# Reading a nanobody interface through substitutions: a DUF2808 target

The target, a DUF2808 domain-containing protein from Pleurocapsales: MKKLLIYTSVLSLILAGIPTKILAKDSHGIEGTSHIIGAGAFPFKRLRASHPNHYLRIHVQGQAISSLTIELPEAMTIKDGVKVTDETGTELKPKVTLDPEKVTLAFAQPIAPDTTLSIKLKDVHRERFIIRTLMYRINVLKVGMEREVSLGVARIHTD

The starting binder, a nanobody (VHH): QVQLVESGGGLVQAGGSLRLSCAVSGRTFFNLAIGWFRQAPGKEREFVAGIEVIFGNTYVADSAKGRFTISRDNAKNSVYLQMDSLKPEDTALYYCAATRITTFDYQRLFSNMDYWGQGTQVTVSS

Structure prediction before any mutation:
Amino acid sequence: MKKLLIYTSVLSLILAGIPTKILAKDSHGIEGTSHIIGAGAFPFKRLRASHPNHYLRIHVQGQAISSLTIELPEAMTIKDGVKVTDETGTELKPKVTLDPEKVTLAFAQPIAPDTTLSIKLKDVHRERFIIRTLMYRINVLKVGMEREVSLGVARIHTD
Amino acid sequence: QVQLVESGGGLVQAGGSLRLSCAVSGRTFFNLAIGWFRQAPGKEREFVAGIEVIFGNTYVADSAKGRFTISRDNAKNSVYLQMDSLKPEDTALYYCAATRITTFDYQRLFSNMDYWGQGTQVTVSS
Repeated sequence: MKKLLIYTSVLSLILAGIPTKILAKDSHGIEGTSHIIGAGAFPFKRLRASHPNHYLRIHVQGQAISSLTIELPEAMTIKDGVKVTDETGTELKPKVTLDPEKVTLAFAQPIAPDTTLSIKLKDVHRERFIIRTLMYRINVLKVGMEREVSLGVARIHTD
Repeated sequence: QVQLVESGGGLVQAGGSLRLSCAVSGRTFFNLAIGWFRQAPGKEREFVAGIEVIFGNTYVADSAKGRFTISRDNAKNSVYLQMDSLKPEDTALYYCAATRITTFDYQRLFSNMDYWGQGTQVTVSS
């Protein structure tokens, strides 16, 4: 504990100068926007014939979303479907449309702001193993809007 | 905000088994990655095994592979470490620790835990 406290104290001194509670508290009346929290593959560093799952996490903020689209890297397929879970452990069961270039998740009930979505792309097959960084572009359709909005790119490093 | 309580430690003979439990209280069990760490006398604390709670993916240290299994019981907000084929060198204080899931790079995730339990002693006699 003392050794961990020493390292934590060095980092905490830097962070303590900017109290996150005050800056992050939405007492300023500003809503955040939907964004990508993280991405990864599992299992990692396995046999080249291995077909991992890929994971994406998105924080929904601001307006509710009615759908989410994942633009796929070239030359890949998702063989075993998609699972979506919120931060309470509840499985959401959107209508999933799998096209060669994208996955579309359509939510019968719009996803409310301040929801974290965890998305599992099951049994990902790739034709080109020399590419070690996969890029997924994430778009959302907000309730009441006709056009999708890009959240940017989730990067997954594969070994 | 997150409290972790370990149990299930004790004295066991070499070749025996123990099951450690980590009960998690607080608001965000399903947003957590939970790991087991151990510290033997005179040694640095080391990672043993971890699990991210949402999908149940696990990451196990090489020293524990094949002998230790990590699992979860979401209904009880609990994580378990099943330890089989115990050896005297497994004798240590075992800690449960947790952090929020910010990445699926598990090596990075389990290197920086935010919440720690008080530990439970495991003693393996010859």

The site consists mostly of target strands, which present Ala39, Gly40, Phe42, Tyr55, Arg57, Thr85, Ser118 and Lys120, together with a loop from Glu87 to Gly89. All three binding loops of the nanobody, CDR1 to CDR3, reach it. Numbering is sequential along each chain and follows no antibody scheme, so take care to distinguish binder Phe55 and Asn57 from target Tyr55 and Arg57.

Every structure and outcome here is a computed prediction, untested by experiment. Each trial modifies the parent sequence, meaning the best design so far, and is compared with it.

## 1. Asn57Met

Under Asn57Met, predicted affinity for the target drops sharply. In CDR2, Asn57 rests against target Phe42 and hydrogen-bonds to target Tyr55. Methionine is longer and lacks the polar amide, so losing that bond is a plausible cause, although the variant cannot be placed reliably on the target. The parent sequence stays.

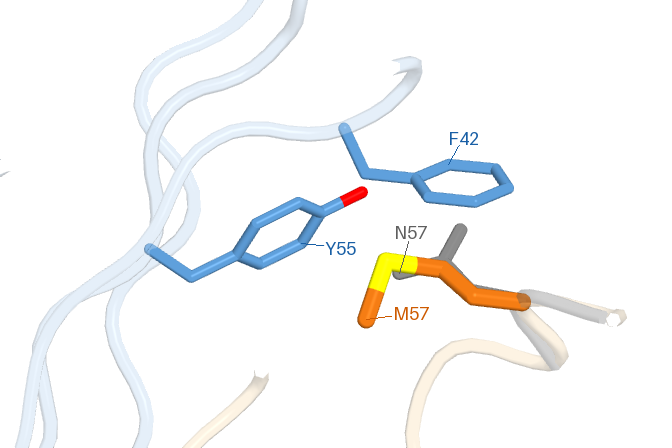
Asn57Met overlaid on the parent's pose, with the old side chain gray, the new one orange, and target Phe42 and Tyr55 blue. Only one of the repeated predictions is pictured each time, with dashes for its possible hydrogen bonds; only those that persist from model to model count as bonds in the text.

## 2. Phe30Leu+Tyr106Arg

Relative to the parent sequence, Phe30Leu+Tyr106Arg is predicted to disfavor complex formation. Phe30 in CDR1 lies against target Thr88 and Gly89, while Tyr106 in CDR3 meets target Phe42. Both binder rings are removed, and one gives way to a positive charge. With no dependable pose for the variant, either change could be responsible, and neither is kept.

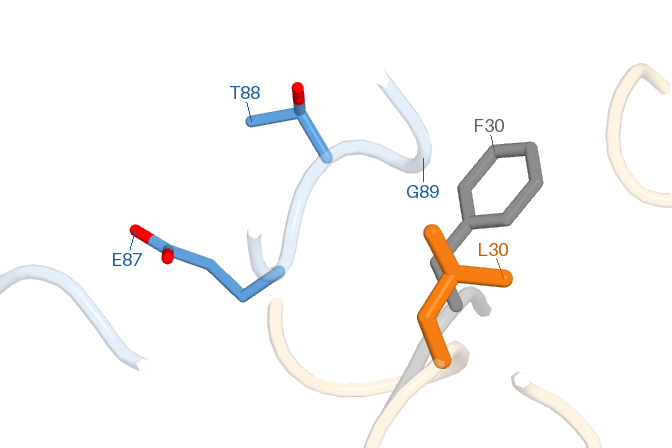
Phe30Leu beside target Glu87, Thr88 and Gly89.

## 3. Asn57Trp+Thr58Met

For Asn57Trp+Thr58Met, the prediction is strongly unfavorable. Binder Thr58 only grazes target Phe42, whereas Asn57 sits against it and bonds to target Tyr55. The variant's placement is uncertain and the substitutions cannot be separated, but this result and trial 1 both fit a preference for a small polar side chain at binder position 57. The pair is discarded.

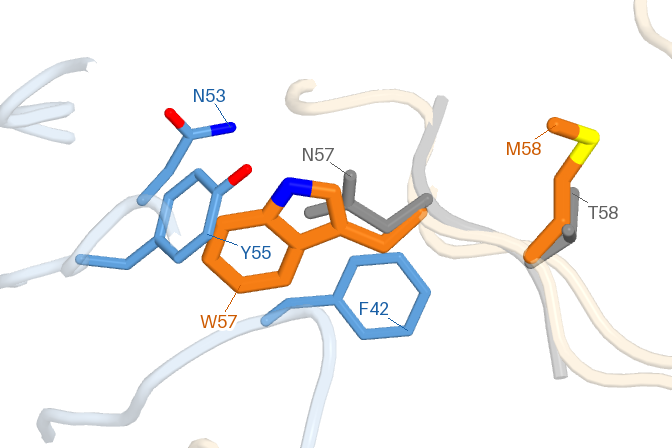
Asn57Trp+Thr58Met overlaid on the parent's pose, near target Phe42, Asn53 and Tyr55.

## 4. Arg100Thr

Under Arg100Thr, predicted affinity goes up. Neither residue at this CDR3 position holds a steady contact with the target, so direct contacts do not explain the gain. The pose does shift. Perhaps a shorter, uncharged side chain lets the loop settle differently against a site bearing arginine and lysines. Thr100 enters the parent sequence.

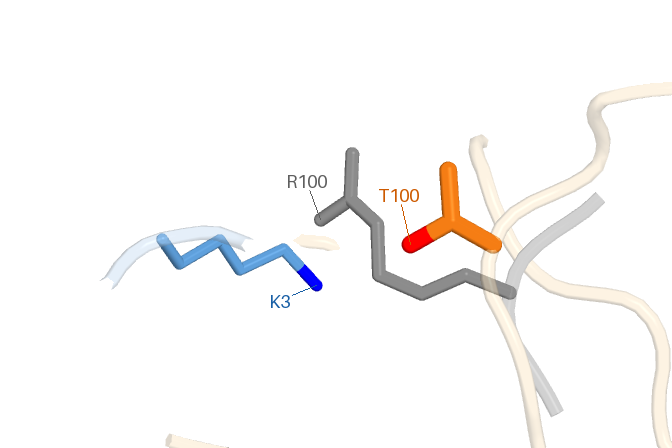
Arg100Thr, shown with target Lys3.

## 5. Phe55Gly+Tyr59Gln

Compared with the parent sequence, Phe55Gly+Tyr59Gln is expected to strongly disfavor complex formation. Binder Phe55 nestles among target Tyr55, Ser118 and Lys120, and binder Tyr59 leans on target Phe42. Glycine removes a side chain and loosens the backbone, while glutamine replaces a ring with an amide. Lost aromatic packing in CDR2 is a likely explanation, though no reliable pose emerges. Neither substitution is retained.

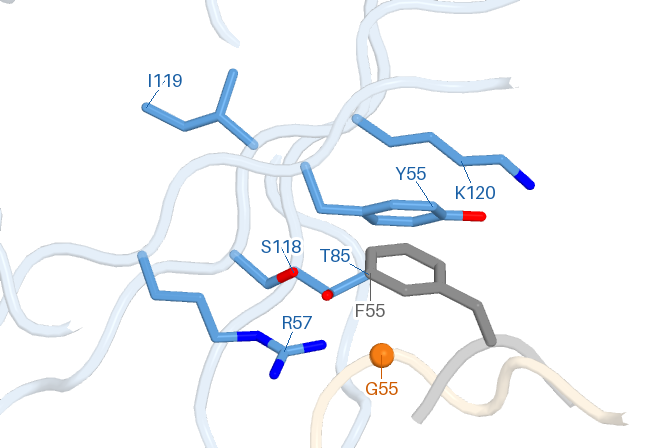
Phe55Gly among target Tyr55, Ser118, Ile119 and Lys120.

## 6. Phe104Trp

For Phe104Trp, the computed effect is strongly favorable. In CDR3, Phe104 touches target Gly40, Tyr55 and Arg57. Tryptophan keeps these partners and extends to target Ala39 and Phe42. Binder Thr102 also gains a backbone-to-backbone hydrogen bond with target Ala39, while binder Tyr106 loses its contact with Phe42.

Alanine and glycine leave a strand's surface relatively open, which probably gives the broader indole ring room to lie against it. Trp104 is carried forward alongside Thr100.

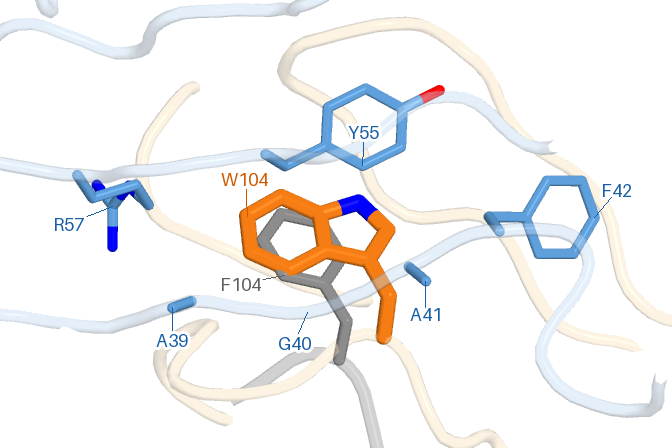
Phe104Trp with target Ala39, Gly40, Phe42, Tyr55 and Arg57.

## 7. Ile101Val

Under Ile101Val, predicted affinity holds about steady. Binder Ile101 both presses against target Arg57 and hydrogen-bonds to it through the backbone. Valine, a carbon shorter, retains only the bond. As the pose shifts, binder Trp104 also loses contact with Arg57, and binder Asn31 exchanges its hydrogen bond to that residue for a backbone one. The backbone bond at position 101 may matter more than the extra carbon. The parent sequence keeps isoleucine.

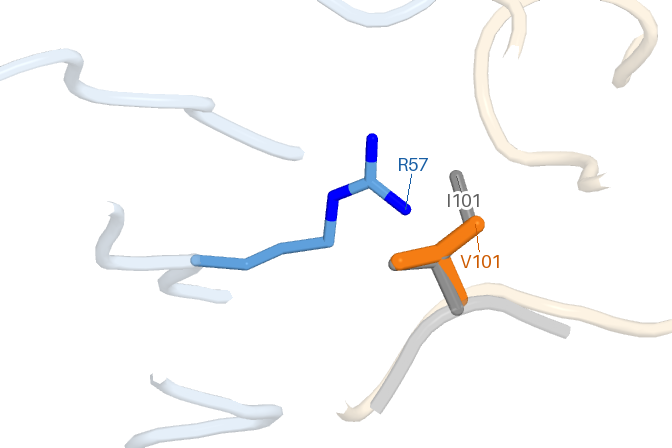
Ile101Val next to target Arg57.

## 8. Ile54Pro

Relative to the parent sequence, Ile54Pro is predicted to greatly hinder complex formation. Ile54 in CDR2 fits against target Arg57 and Ser118, which proline only brushes. The effects reach CDR3, where Ile101 stops packing against target Arg57 and Trp104 loses both Phe42 and Arg57. Proline restricts the backbone and lacks an amide hydrogen, so it may distort the loop and unseat neighboring contacts. It is not adopted.

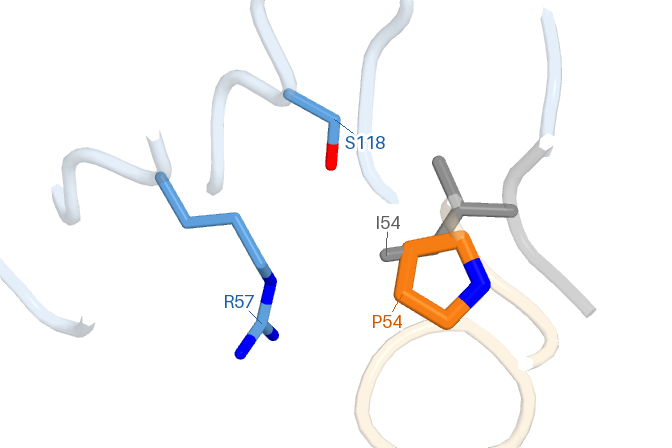
Ile54Pro beside target Arg57 and Ser118.

## 9. Phe30Ser+Leu109Pro

Phe30Ser+Leu109Pro is modelled as highly unfavorable for binding. Serine trades the ring's contact with target Thr88 and Gly89 for a hydrogen bond to the Thr88 backbone. Binder position 109 has no stable target contact before or after, though proline could reshape CDR3.

The pose moves, and binder Glu52 gains a salt bridge with target Arg57, while binder Ile101 and Tyr106 reach target Thr116 and Ala39, respectively. Meanwhile, binder Asn31, Ile54 and Phe55 lose their respective contacts with target Arg57, Ser118 and Lys83. New polar bonds evidently need not mean a better interface. The parent sequence stands.

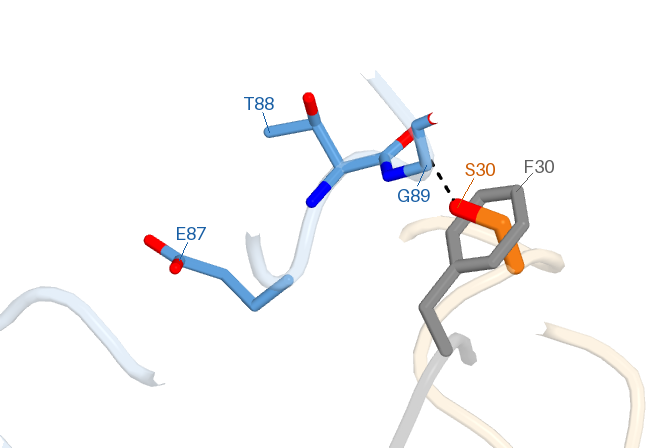
Phe30Ser at target Glu87, Thr88 and Gly89.

## 10. Ile54Val+Tyr106Met

Under Ile54Val+Tyr106Met, computed affinity rises. Binder Val54 keeps the contact with target Ser118 and meets Thr85 in place of Arg57. Binder Tyr106 has no steady partner in the parent, but methionine reaches target Phe42, which binder Tyr59 now leaves. Compact valine may suit the strand surface, and flexible methionine may adapt well to the aromatic ring, but the trial cannot apportion credit. Both join the parent sequence.

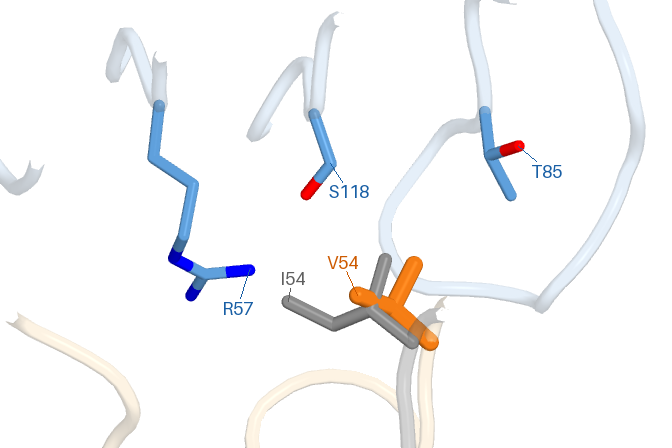
Ile54Val with target Arg57, Thr85 and Ser118.

## 11. Trp104Phe

Against the parent sequence, Trp104Phe is predicted to strongly disfavor the complex. The smaller ring still touches target Gly40, Tyr55 and Arg57 but gives up Ala39 and Phe42, and binder Phe55 loses target Ile119. This reversal of trial 6, in a different sequence background, supports the idea that the breadth of the indole matters. Trp104 stays.

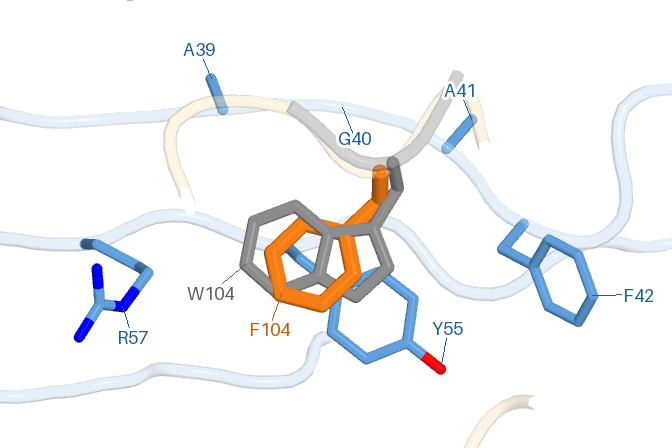
Trp104Phe with target Ala39, Gly40, Phe42, Tyr55 and Arg57.

## 12. Val54Leu

For Val54Leu, the predicted effect is very unfavorable. Leucine keeps valine's contact with target Thr85 but loses Ser118. Binder Phe55 also parts from target Lys83 and Ile119, and binder Ile101 no longer packs against target Arg57. Size alone is an unlikely cause, since earlier parents carry the equally large isoleucine. Valine and isoleucine both branch at the beta carbon, next to the backbone, a shape that may help position the adjacent Phe55. Val54 is retained.

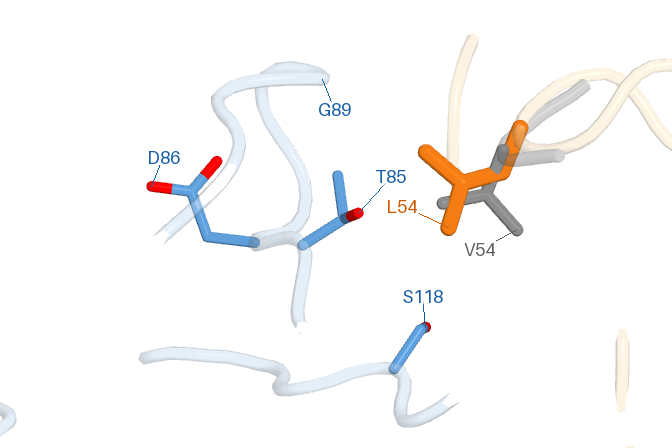
Val54Leu near target Thr85, Asp86, Gly89 and Ser118.

## 13. Phe30Glu+Ile101Ala

Under Phe30Glu+Ile101Ala, expected affinity falls steeply. Binder Phe30 covers target Glu87, Thr88 and Gly89, so glutamate would remove the ring and bring a negative charge near Glu87. Alanine could preserve the backbone bond from binder position 101 to target Arg57, but would offer little packing. Both explanations are tentative because the variant has no trustworthy pose. The pair is dropped.

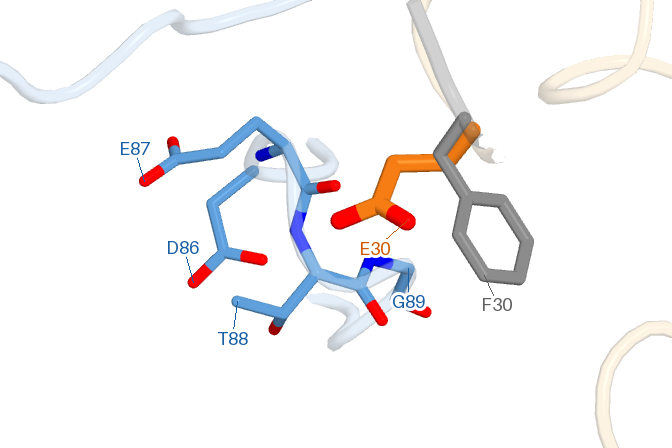
Phe30Glu overlaid on the parent's pose, beside target Asp86, Glu87, Thr88 and Gly89.

## 14. Thr58Glu+Ile101Val

Relative to the parent sequence, Thr58Glu+Ile101Val seems to leave predicted complex formation essentially unaffected. Binder position 58 only skims target Phe42 with either side chain. Val101 again keeps the backbone bond to target Arg57 while losing the packing. Binder Asn31 loses its hydrogen bond to Arg57, and binder Phe30 gains a backbone bond there, possibly in compensation. The parent sequence is unchanged.

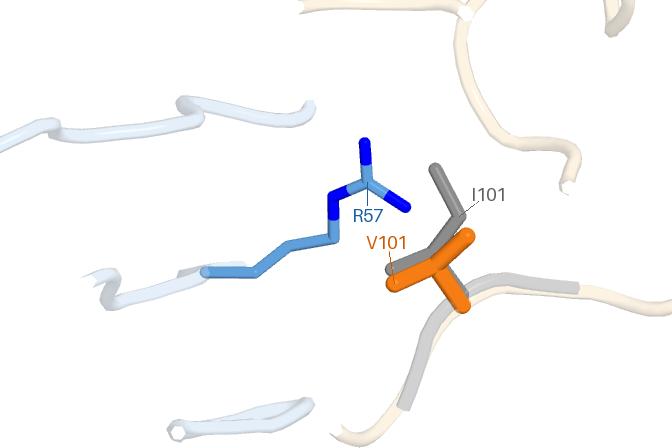
Ile101Val beside target Arg57.

## 15. Phe55Leu

For Phe55Leu, the prediction is strongly unfavorable. Binder Phe55 spans target Tyr55, Lys83, Ser118, Ile119 and Lys120. Leucine is hydrophobic too, but lacks a flat face to set against tyrosine and the carbon stems of lysines. The variant cannot be positioned with confidence, yet the result agrees with trial 5 in suggesting that the ring matters. Phe55 is kept.

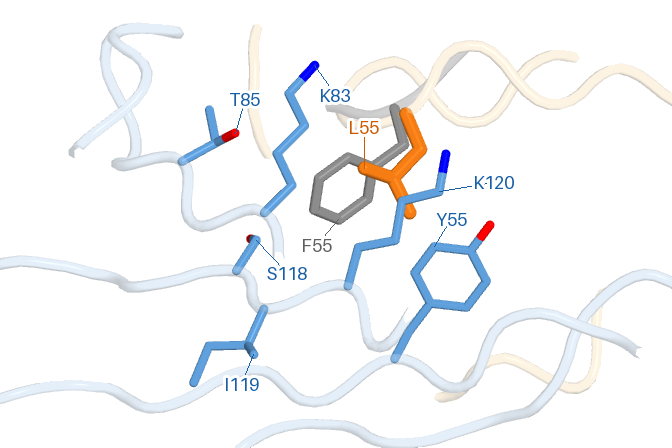
Phe55Leu overlaid on the parent's pose, among target Tyr55, Lys83, Ser118, Ile119 and Lys120.

## What this target wants from a binder

The best design carries Ile54Val+Arg100Thr+Phe104Trp+Tyr106Met. Its interface is confidently modelled and is predicted to be far better than the starting one.

Its sequence: QVQLVESGGGLVQAGGSLRLSCAVSGRTFFNLAIGWFRQAPGKEREFVAGIEVVFGNTYVADSAKGRFTISRDNAKNSVYLQMDSLKPEDTALYYCAATTITTWDMQRLFSNMDYWGQGTQVTVSS

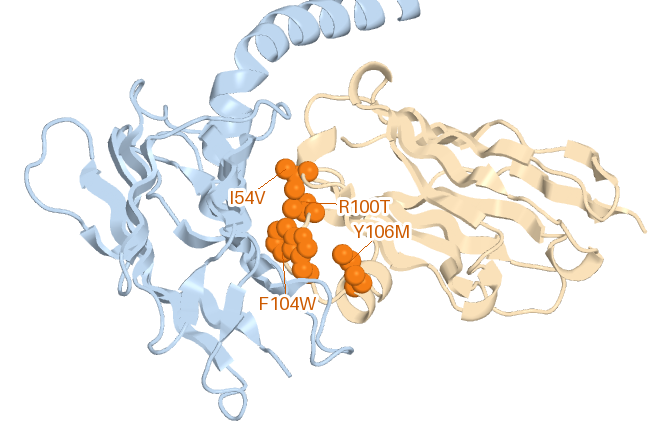
The final complex, with the target pale blue, the binder pale orange, and side chains that differ from the start as orange spheres.

The predictions favor aromatic anchors on the target's strands: tryptophan at binder position 104, over target Ala39, Gly40 and Phe42, and phenylalanine at binder position 55, between target Tyr55 and Lys120. They also favor a beta-branched residue at binder position 54, the small polar asparagine at 57, and threonine over arginine at 100. Support for binder Phe30 on the target loop and Met106 against target Phe42 comes only from paired substitutions.

Hydrogen bonds complete the modelled interface, linking binder Asn31 and Ile101 to target Arg57 and binder Thr102 to target Ala39. The binder tolerates valine at 101, alone or with glutamate at 58, without a predicted gain.

In the binder, the predictions argue against shrinking the anchors at 55 and 104, placing proline or leucine at 54, or putting a bulky hydrophobic residue at 57. Less certainly, they also disfavor removing the ring at 30.